Fitting a minibinder to an Ambispora protein

How does a small helical protein grip a surface where oily side chains, charges and exposed backbone lie side by side? It has to cover the nonpolar parts without stranding polar groups away from water. That is the problem posed by our site on 12051_t:CDS:1, a protein from the fungus Ambispora.

Here is the target, which may be one domain of that protein: MFRHKIIRIQTASRKACISYDAPSHLSITWGKLTVTKLHNEGRQLWSLVPATAPNQTDGLWLINVDANLALRYDLDTGDIFPAPLDKKDMSFVWSVNRIQVWKDQEDYAFSPIGKPHRRMTTEVVEVPAFSNGTVCHAIHIMNIRLVGDAGSPANQAWVIKPEVLPSLTPEKAITDSPIYAVGAY

And here is our starting binder, 66 residues long: MKYSSHRSIYRAIRIISKFFKKVKNNEEIPKELIKEVIDLVEYIIKEGGDSEYLQNFLKFLKSLLK

Computed backbone of the complex, before any changes:
């Protein structure tokens, strides 16, 4: 468990991280969760915070450091999206459970509290890219959603990478490099 | 961007992806459905904020009505 710290949440391949892209009217990734290459912006930095709800000692809030928004889920739709933290709303409360997909790394599943068989899962969707209203090619967006744990453990496995920020260094240690948009459906 | 708009943006990606699948599969798309998708996207823009991408999607949808 990584309560103390600012972390990255990486895909099992470690090639991409969950990121909150800043709103931009110029891109498909405006104000969305993305799974993108490692970069030096705080948008890929999350804080795992023990939820203060009574009787929920294992629950965690996932708070984006840059946006100060927490991950919220919708059990009916499977959507995952950032929202201002509401400490009374249990749809912000996650469990983080060790799973074993790869022998050489510590893989974790992120699930709604009390729903361990629903997992944060990458999903690739295809959308058009446009040039002046005309489809010029297809692009792939890597989303995160809640999906049941049958049959796809690799895309439900996450690597938690703790980040140690030097106390004397005010600058971010990460460079921006977005490649995909990630959002809840 | 207002916080309440995040959910609308995620819905927009789903709508775009479903519609694009029909286009790629050469499915016949009734003009009434195209108009409904336009109305829904315009509603999402109003509630969730506009973008160059969504405006291009609207332009694309309107071109299919011609």
């Amino acid at each position: 468990m990584f309560r103390h710290k600012i972390i990255r949440i990486q895909t099992a391949s470690r090639k991409a991280c969950i990121s909150y892209d800043a709103p931009s009217h110029l891109s498909i990734t405006w104000g969305k969760l993305t799974v993108t290459k490692l970069h030096n912006e705080g948008r890929q930095l999350w804080s795992l915070v023990p939820a203060t709800a009574p009787n929920q000692t294992d629950g965690l809030w996932l708070i984006n450091v840059d946006a100060n928004l927490a991950l919220r889920y919708d059990l009916d739709t499977g959507d995952i999206f950032p929202a201002p933290l509401d400490k009374k709303d249990m749809s912000f409360v996650w469990s983080v459970n060790r799973i074993q997909v790869w022998k050489d790394q510590e893989d974790y599943a992120f699930s709604p509290i009390g729903k361990p068989h629903r997992r944060m899962t990458t999903e690739v969707v295809e959308v058009p890219a446009f040039s002046n209203g005309t489809v010029c090619h297809a692009i792939h967006i890597m989303n995160i959603r809640l999906v049941g744990d049958a049959g796809s453990p690799a895309n439900q496995a996450w690597v938690i990478k703790p980040e140690v920020l030097p106390s004397l260094t005010p600058e971010k240690a990460i460079t921006d490099s977005p490649i995909y948009a990630v959002g809840a459906y | 961007m207002k916080y309440s708009s995040h959910r609308s943006i995620y819905r927009a990606i789903r709508i775009i992806s479903k519609f694009f699948k029909k286009v790629k599969n050469n499915e016949e798309i009734p003009k009434e459905l195209i108009k409904e998708v336009i109305d829904l996207v315009e509603y999402i823009i109003k509630e969730g904020g506009d973008s160059e991408y969504l405006q291009n999607f609207l332009k694309f949808l309107k071109s299919l009505l011609k």

Every structure and every conclusion about binding here comes from computational prediction, not measurement.

The binder meets the target with its opening loop and its first and third helices. Each variant is made from, and compared with, the best design so far, which we call the parent.

We begin with Tyr53 to Val, in the binder's third helix, and the predicted outcome is a large loss of binding. The tyrosine rests against the target's Ile28, Trp30, Pro128 and Phe130 and hydrogen-bonds to the backbone of Pro128. With valine, no reliable complex emerges. Presumably this short side chain can neither fill the space nor replace the bond.

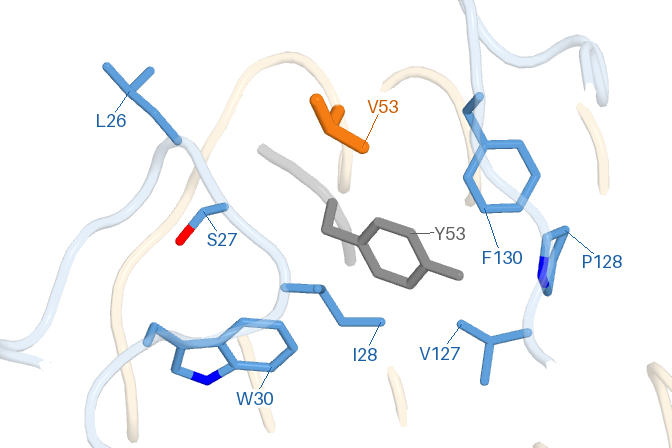
Binder Tyr53 to Val, with the old side chain gray, the new one orange, and target residues including Ile28, Trp30, Pro128 and Phe130 blue. Throughout, dashed lines are the polar contacts of just the one model drawn; the text counts only contacts that most of the models share.

Now take Tyr10 to Phe in the first helix, with Phe60 to Gln in the third. This variant's predicted affinity is far lower than the parent's. Tyr10 lies against the target's Lys32, Phe81 and Pro82 and hydrogen-bonds to its Leu33 backbone, while Phe60 covers the target's Phe130 and Val135. One change removes a hydroxyl and the other makes an oily contact polar. The binder can no longer be placed with confidence, and this pair alone cannot tell us which change matters.

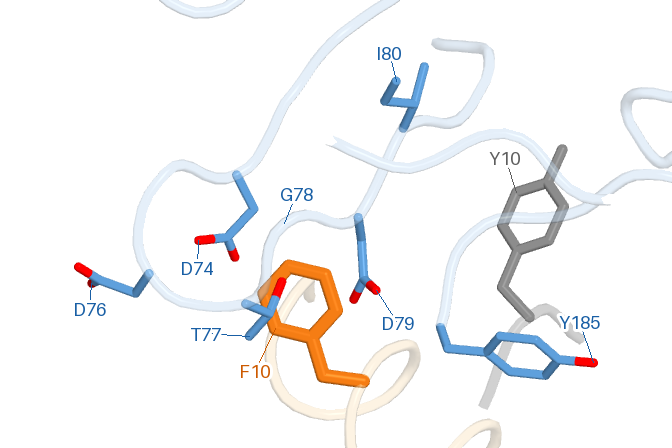
Binder Tyr10 to Phe, shown with target Asp74, Thr77, Asp79 and Ile80.

Combining Phe20 to Leu, Tyr53 to Val and Asn56 to Ile is expected to leave the binder much less able to bind. Phe20, in the first helix, sits among the target's Glu126, Val127, Pro128, Val135 and Ala138. Asn56 touches target Phe130 and hydrogen-bonds to the backbone of Gly133, which an isoleucine side chain cannot do. No convincing pose remains, but Val53 does that by itself, so we learn little about its companions.

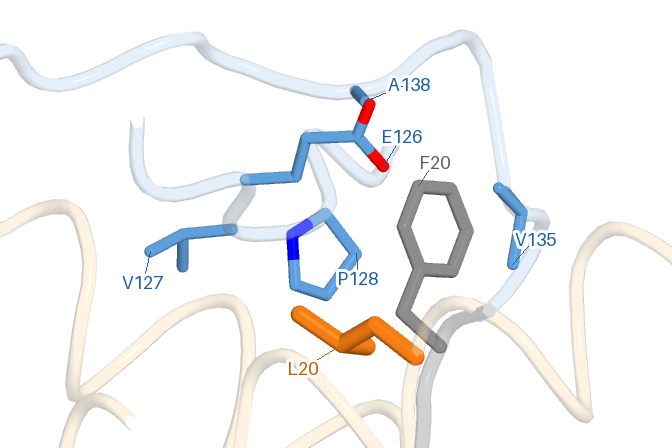
Binder Phe20 to Leu, shown with target Glu126, Val127, Pro128, Val135 and Ala138.

For Arg14 to Lys, in the first helix, the computed outcome is a large loss of binding. The arginine forms a salt bridge with target Asp79, close to the like charge of target Arg145. Lysine keeps the charge, yet gives no dependable complex. Perhaps arginine's reach and broad, flat head suit this spot better.

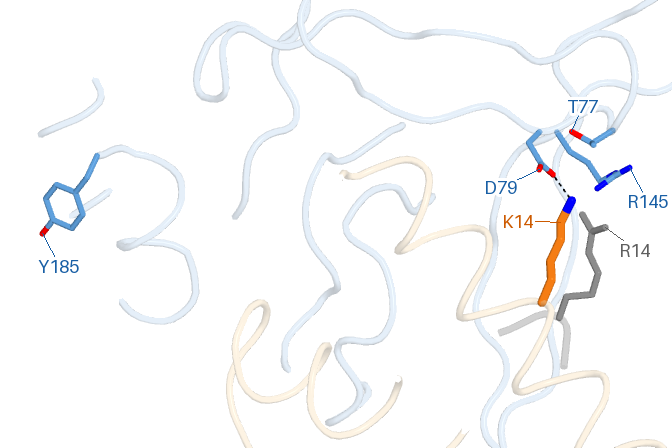
Binder Arg14 to Lys, shown with target Thr77, Asp79, Arg145 and Tyr185.

With Tyr3 to Phe, Phe20 to Val and Leu54 to Tyr, modelled affinity falls far below the parent's. Tyr3, in the opening loop, touches the target's Leu69, Ala83 and Pro84, and Leu54, in the third helix, leans on target Trp30. The variant finds no secure position. Valine may be too small for the patch under Phe20, or tyrosine too bulky in place of Leu54, but we cannot separate the changes.

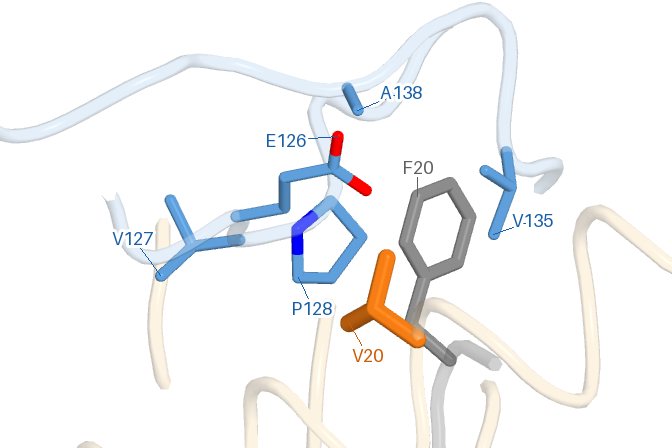
Binder Phe20 to Val, shown with target Glu126, Val127, Pro128, Val135 and Ala138.

Pairing Tyr10 to Asn with Asn56 to Gln is predicted to leave the binder better able to bind. Asn10 only grazes the target's Gly31, Lys32 and Leu33, giving up the tyrosine's packing and hydrogen bond. Gln56 stays on target Phe130 without the bond to Gly133. Elsewhere some contacts fade, while the binder's His6, Arg7 and Leu54 settle against target Lys32, Asp74 and Ile28, respectively. The benefit may lie in that resettling, though neither change can claim it alone. Since Tyr10 proves dispensable here, suspicion for the earlier loss moves toward Gln60. This variant becomes the parent.

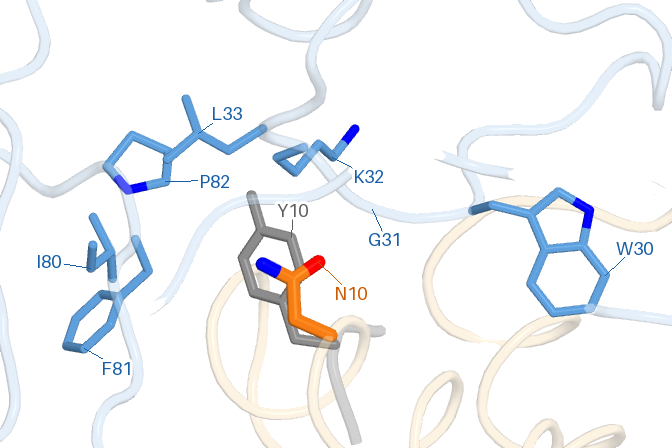
Binder Tyr10 to Asn, shown with target Gly31, Lys32, Leu33, Phe81 and Pro82.

The predicted outcome of Ile9 to Met, in the first helix, is no real change in binding. Isoleucine brushes target Trp30 and Gly31, whereas the longer methionine lies against target Lys32. The binder's His6 and Asn10 gain hydrogen bonds, but its Leu54 leaves target Ile28. These differences may cancel, and we keep the parent.

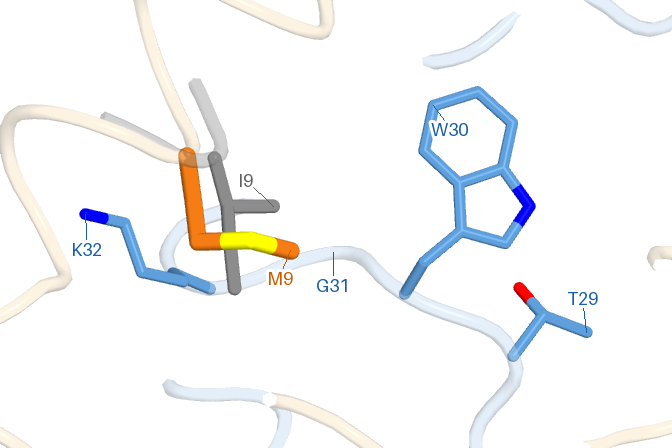
Binder Ile9 to Met, shown with target Thr29, Trp30, Gly31 and Lys32.

Next come Tyr3 to Leu and His6 to Tyr in the opening loop, with Ile13 to Leu in the first helix. Computed affinity is higher than the parent's. Position 3 has no lasting contact before or after, and position 6 trades packing on target Lys32 and Pro82 for a light touch on Trp30. Where Ile13 skims target Val125 and Val127, Leu13 nestles against Val125 and Asn143.

The binder also shifts. Its Arg7 loses salt bridges to target Asp74 and Asp79, while its Ser8 meets target Thr77, and both Ser8 and Ile9 hydrogen-bond to Asp79. Leucine branches farther from the backbone and may fit these strands better, but its contribution is not isolated. All three changes go forward.

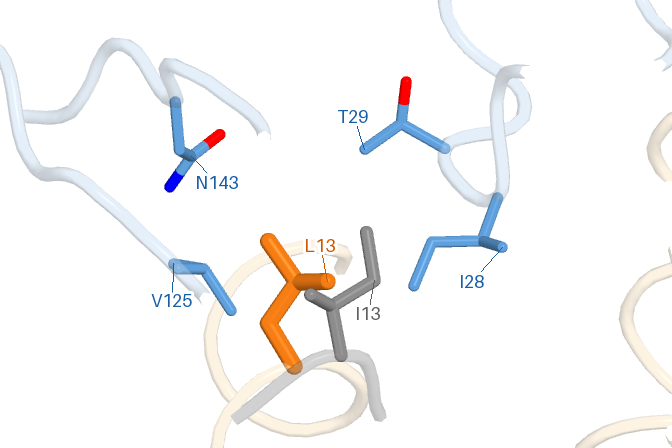
Binder Ile13 to Leu, shown with target Ile28, Thr29, Val125 and Asn143.

Phe20 to Trp with Ser63 to Lys is expected to leave the binder about as able to bind as before. Tryptophan covers the same target patch as phenylalanine, apart from Ala138, and position 63, in the third helix, stays unengaged. The pose moves, and the binder's Ser8 exchanges target Thr77 and Asp79 for Phe81. The larger ring seems tolerated without adding much, so the parent stays.

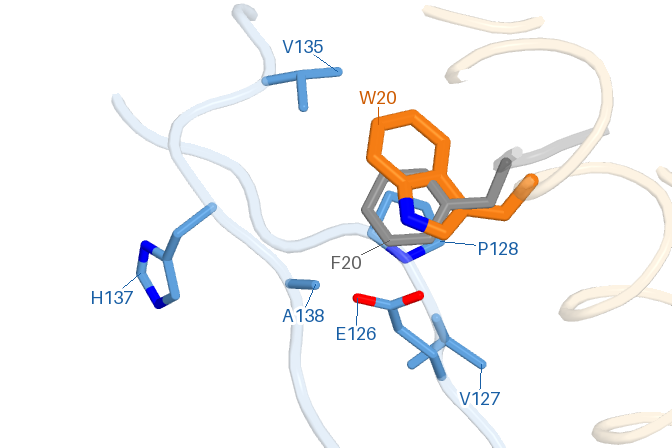
Binder Phe20 to Trp, shown with target Glu126, Val127, Pro128, Val135 and Ala138.

For Phe60 to Trp, the modelled outcome is essentially unchanged binding. Either ring covers target Phe130 and Val135, suggesting that phenylalanine is already large enough. In a shifted pose, the binder's Arg11 and Arg14 gain salt bridges to target Asp79 as its Ser8 and Ile9 lose their hydrogen bonds there. We keep Phe60.

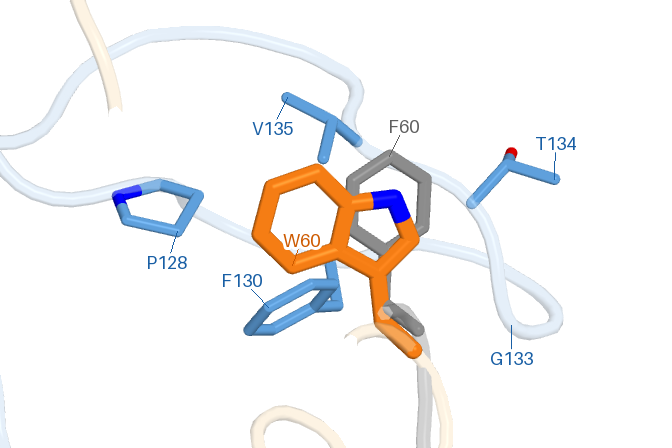
Binder Phe60 to Trp, shown with target Pro128, Phe130, Gly133 and Val135.

With Lys59 to Leu, predicted affinity is about the same as the parent's. In this background neither side chain at this third-helix position holds a contact with the target, so the added oily surface probably has nothing to cover. The change is not kept.

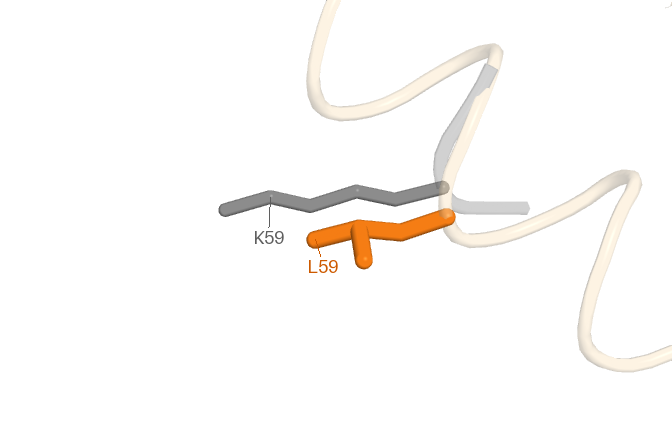
Binder Lys59 to Leu, with no target residue near enough to be drawn.

Tyr53 to Lys with Leu54 to Glu is predicted to leave the binder far less able to bind. In the parent, Tyr53 lies against target His25, Ile28 and Phe130 and still bonds to the Pro128 backbone, while Leu54 just brushes Ile28. The variant has no trustworthy docked arrangement. Losing the ring and bringing charges to a largely nonpolar patch is a likely cause, consistent with what we see for Val53.

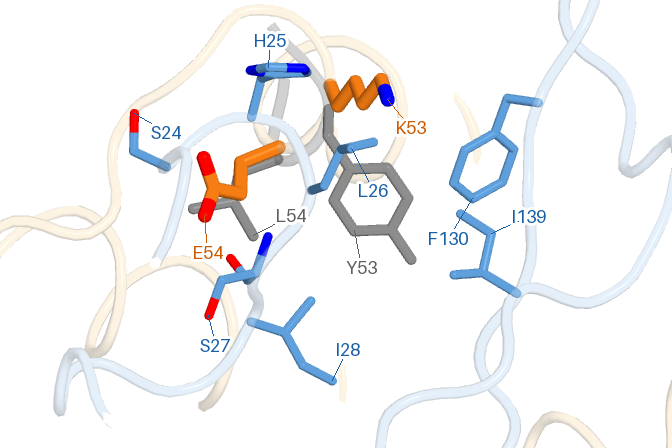
Binder Tyr53 to Lys and Leu54 to Glu, shown with target His25, Leu26, Ile28 and Phe130.

Consider Ile9 to Met, Phe20 to Trp and Glu47 to Ala together. The computed outcome is a large loss of binding. Ile9 now rests on target Trp30 and makes a backbone hydrogen bond to Asp79; Met9, in a shifted pose, only skims target Ile28 and Trp30. The binder's Ser8 and Asn10 lose hydrogen bonds too. Trp20 keeps most of its patch, and position 47, in the second helix, has no steady partner either way. Met9 and Trp20 are each tolerated in earlier variants, so the cause could be the different parent, the combination or an indirect effect of Ala47.

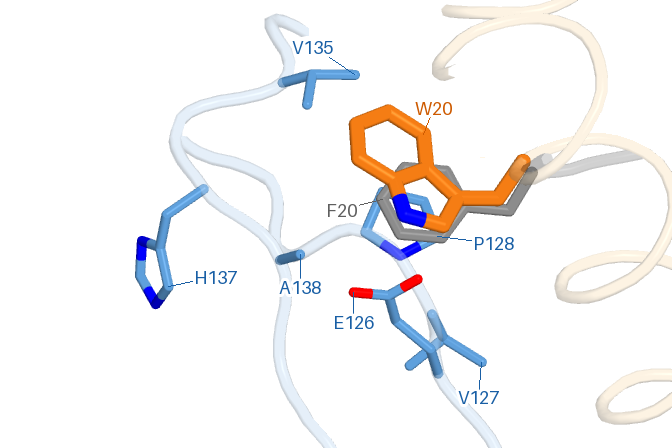
Binder Phe20 to Trp, shown with target Glu126, Val127, Pro128, Val135 and His137.

For Ile16 to Ala, in the first helix, modelled affinity is far lower than the parent's. Isoleucine presses on target Val127, and with alanine the complex is no longer well defined. A methyl group is probably too short to maintain that hydrophobic contact.

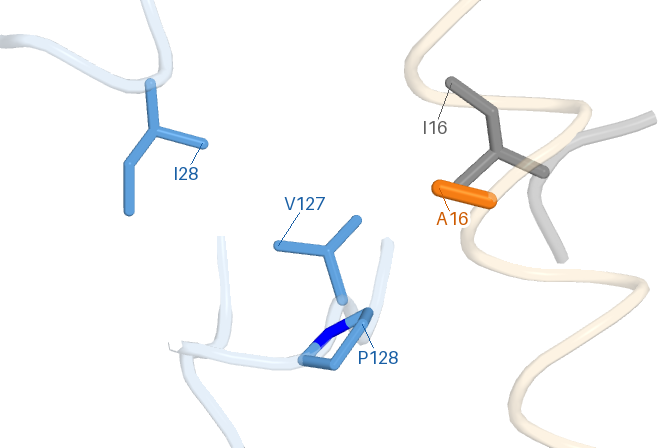
Binder Ile16 to Ala, shown with target Ile28, Val127 and Pro128.

Phe57 to Glu, in the third helix, is expected to leave the binder much less able to bind. The phenylalanine covers target Pro128 and Phe130, and the variant yields no credible pose. A carboxylate here would presumably shed water with no compensating partner, while the ring's packing is lost.

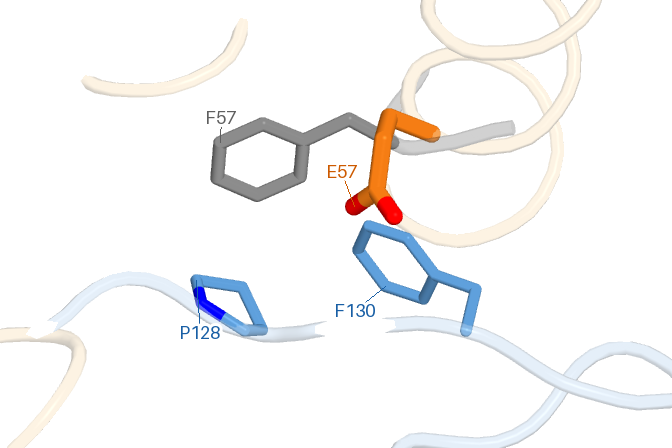
Binder Phe57 to Glu, shown with target Pro128 and Phe130.

The predicted outcome of Ser5 to Lys, in the opening loop, is a gain in binding. Neither residue makes a lasting target contact, so direct contacts do not explain it. The pose does shift: the binder's Ser4 and Tyr6 settle on target Trp30 as its Ile9 leaves, its Arg7 regains the salt bridge to target Asp74, and its Ser8 lets go of target Thr77 and Asp79. Lysine may act indirectly, by altering how the loop lies. We keep this change.

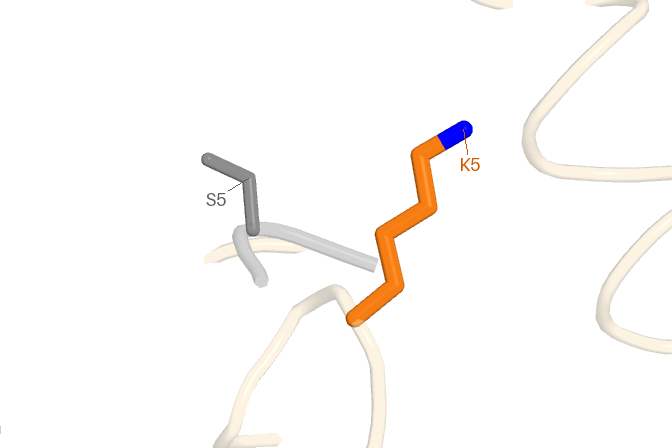
Binder Ser5 to Lys, with no target residue close enough to appear.

That gives us the best design overall, predicted to bind far better than the start. It carries Tyr3 to Leu, Ser5 to Lys, His6 to Tyr, Tyr10 to Asn, Ile13 to Leu and Asn56 to Gln.

Its sequence is: MKLSKYRSINRALRIISKFFKKVKNNEEIPKELIKEVIDLVEYIIKEGGDSEYLQQFLKFLKSLLK

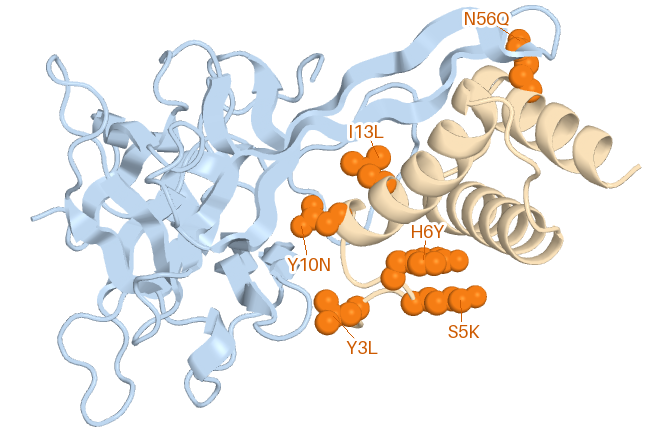
The whole final complex, with the target pale blue, the binder pale orange and the side chains that differ from the start as orange spheres.

So what does this target want? The predictions favor a hydrophobic cover over its Val127, Pro128, Phe130 and Val135. On the binder, that means a substantial aliphatic side chain at 16, aromatic rings at 20, 57 and 60, and a tyrosine at 53 that both packs and bonds to the target's backbone. They also favor arginine at binder position 14, which joins Arg11 at target Asp79, while the binder's Arg7 and Lys24 pair with target Asp74 and Glu126.

The favored design also has Lys5 in its loop, Tyr6 on target Trp30, Asn10 bonding to the target backbone at Ile80 and Ile144, Leu13 on target Ile141 and Gln56 on target Phe130, though of these only Lys5 is tested alone. The predictions argue against shrinking binder positions 16 or 53, putting charge into the aromatic face, or treating lysine as a substitute for Arg14, and they show no reward for enlarging the rings at 20 or 60 to tryptophan.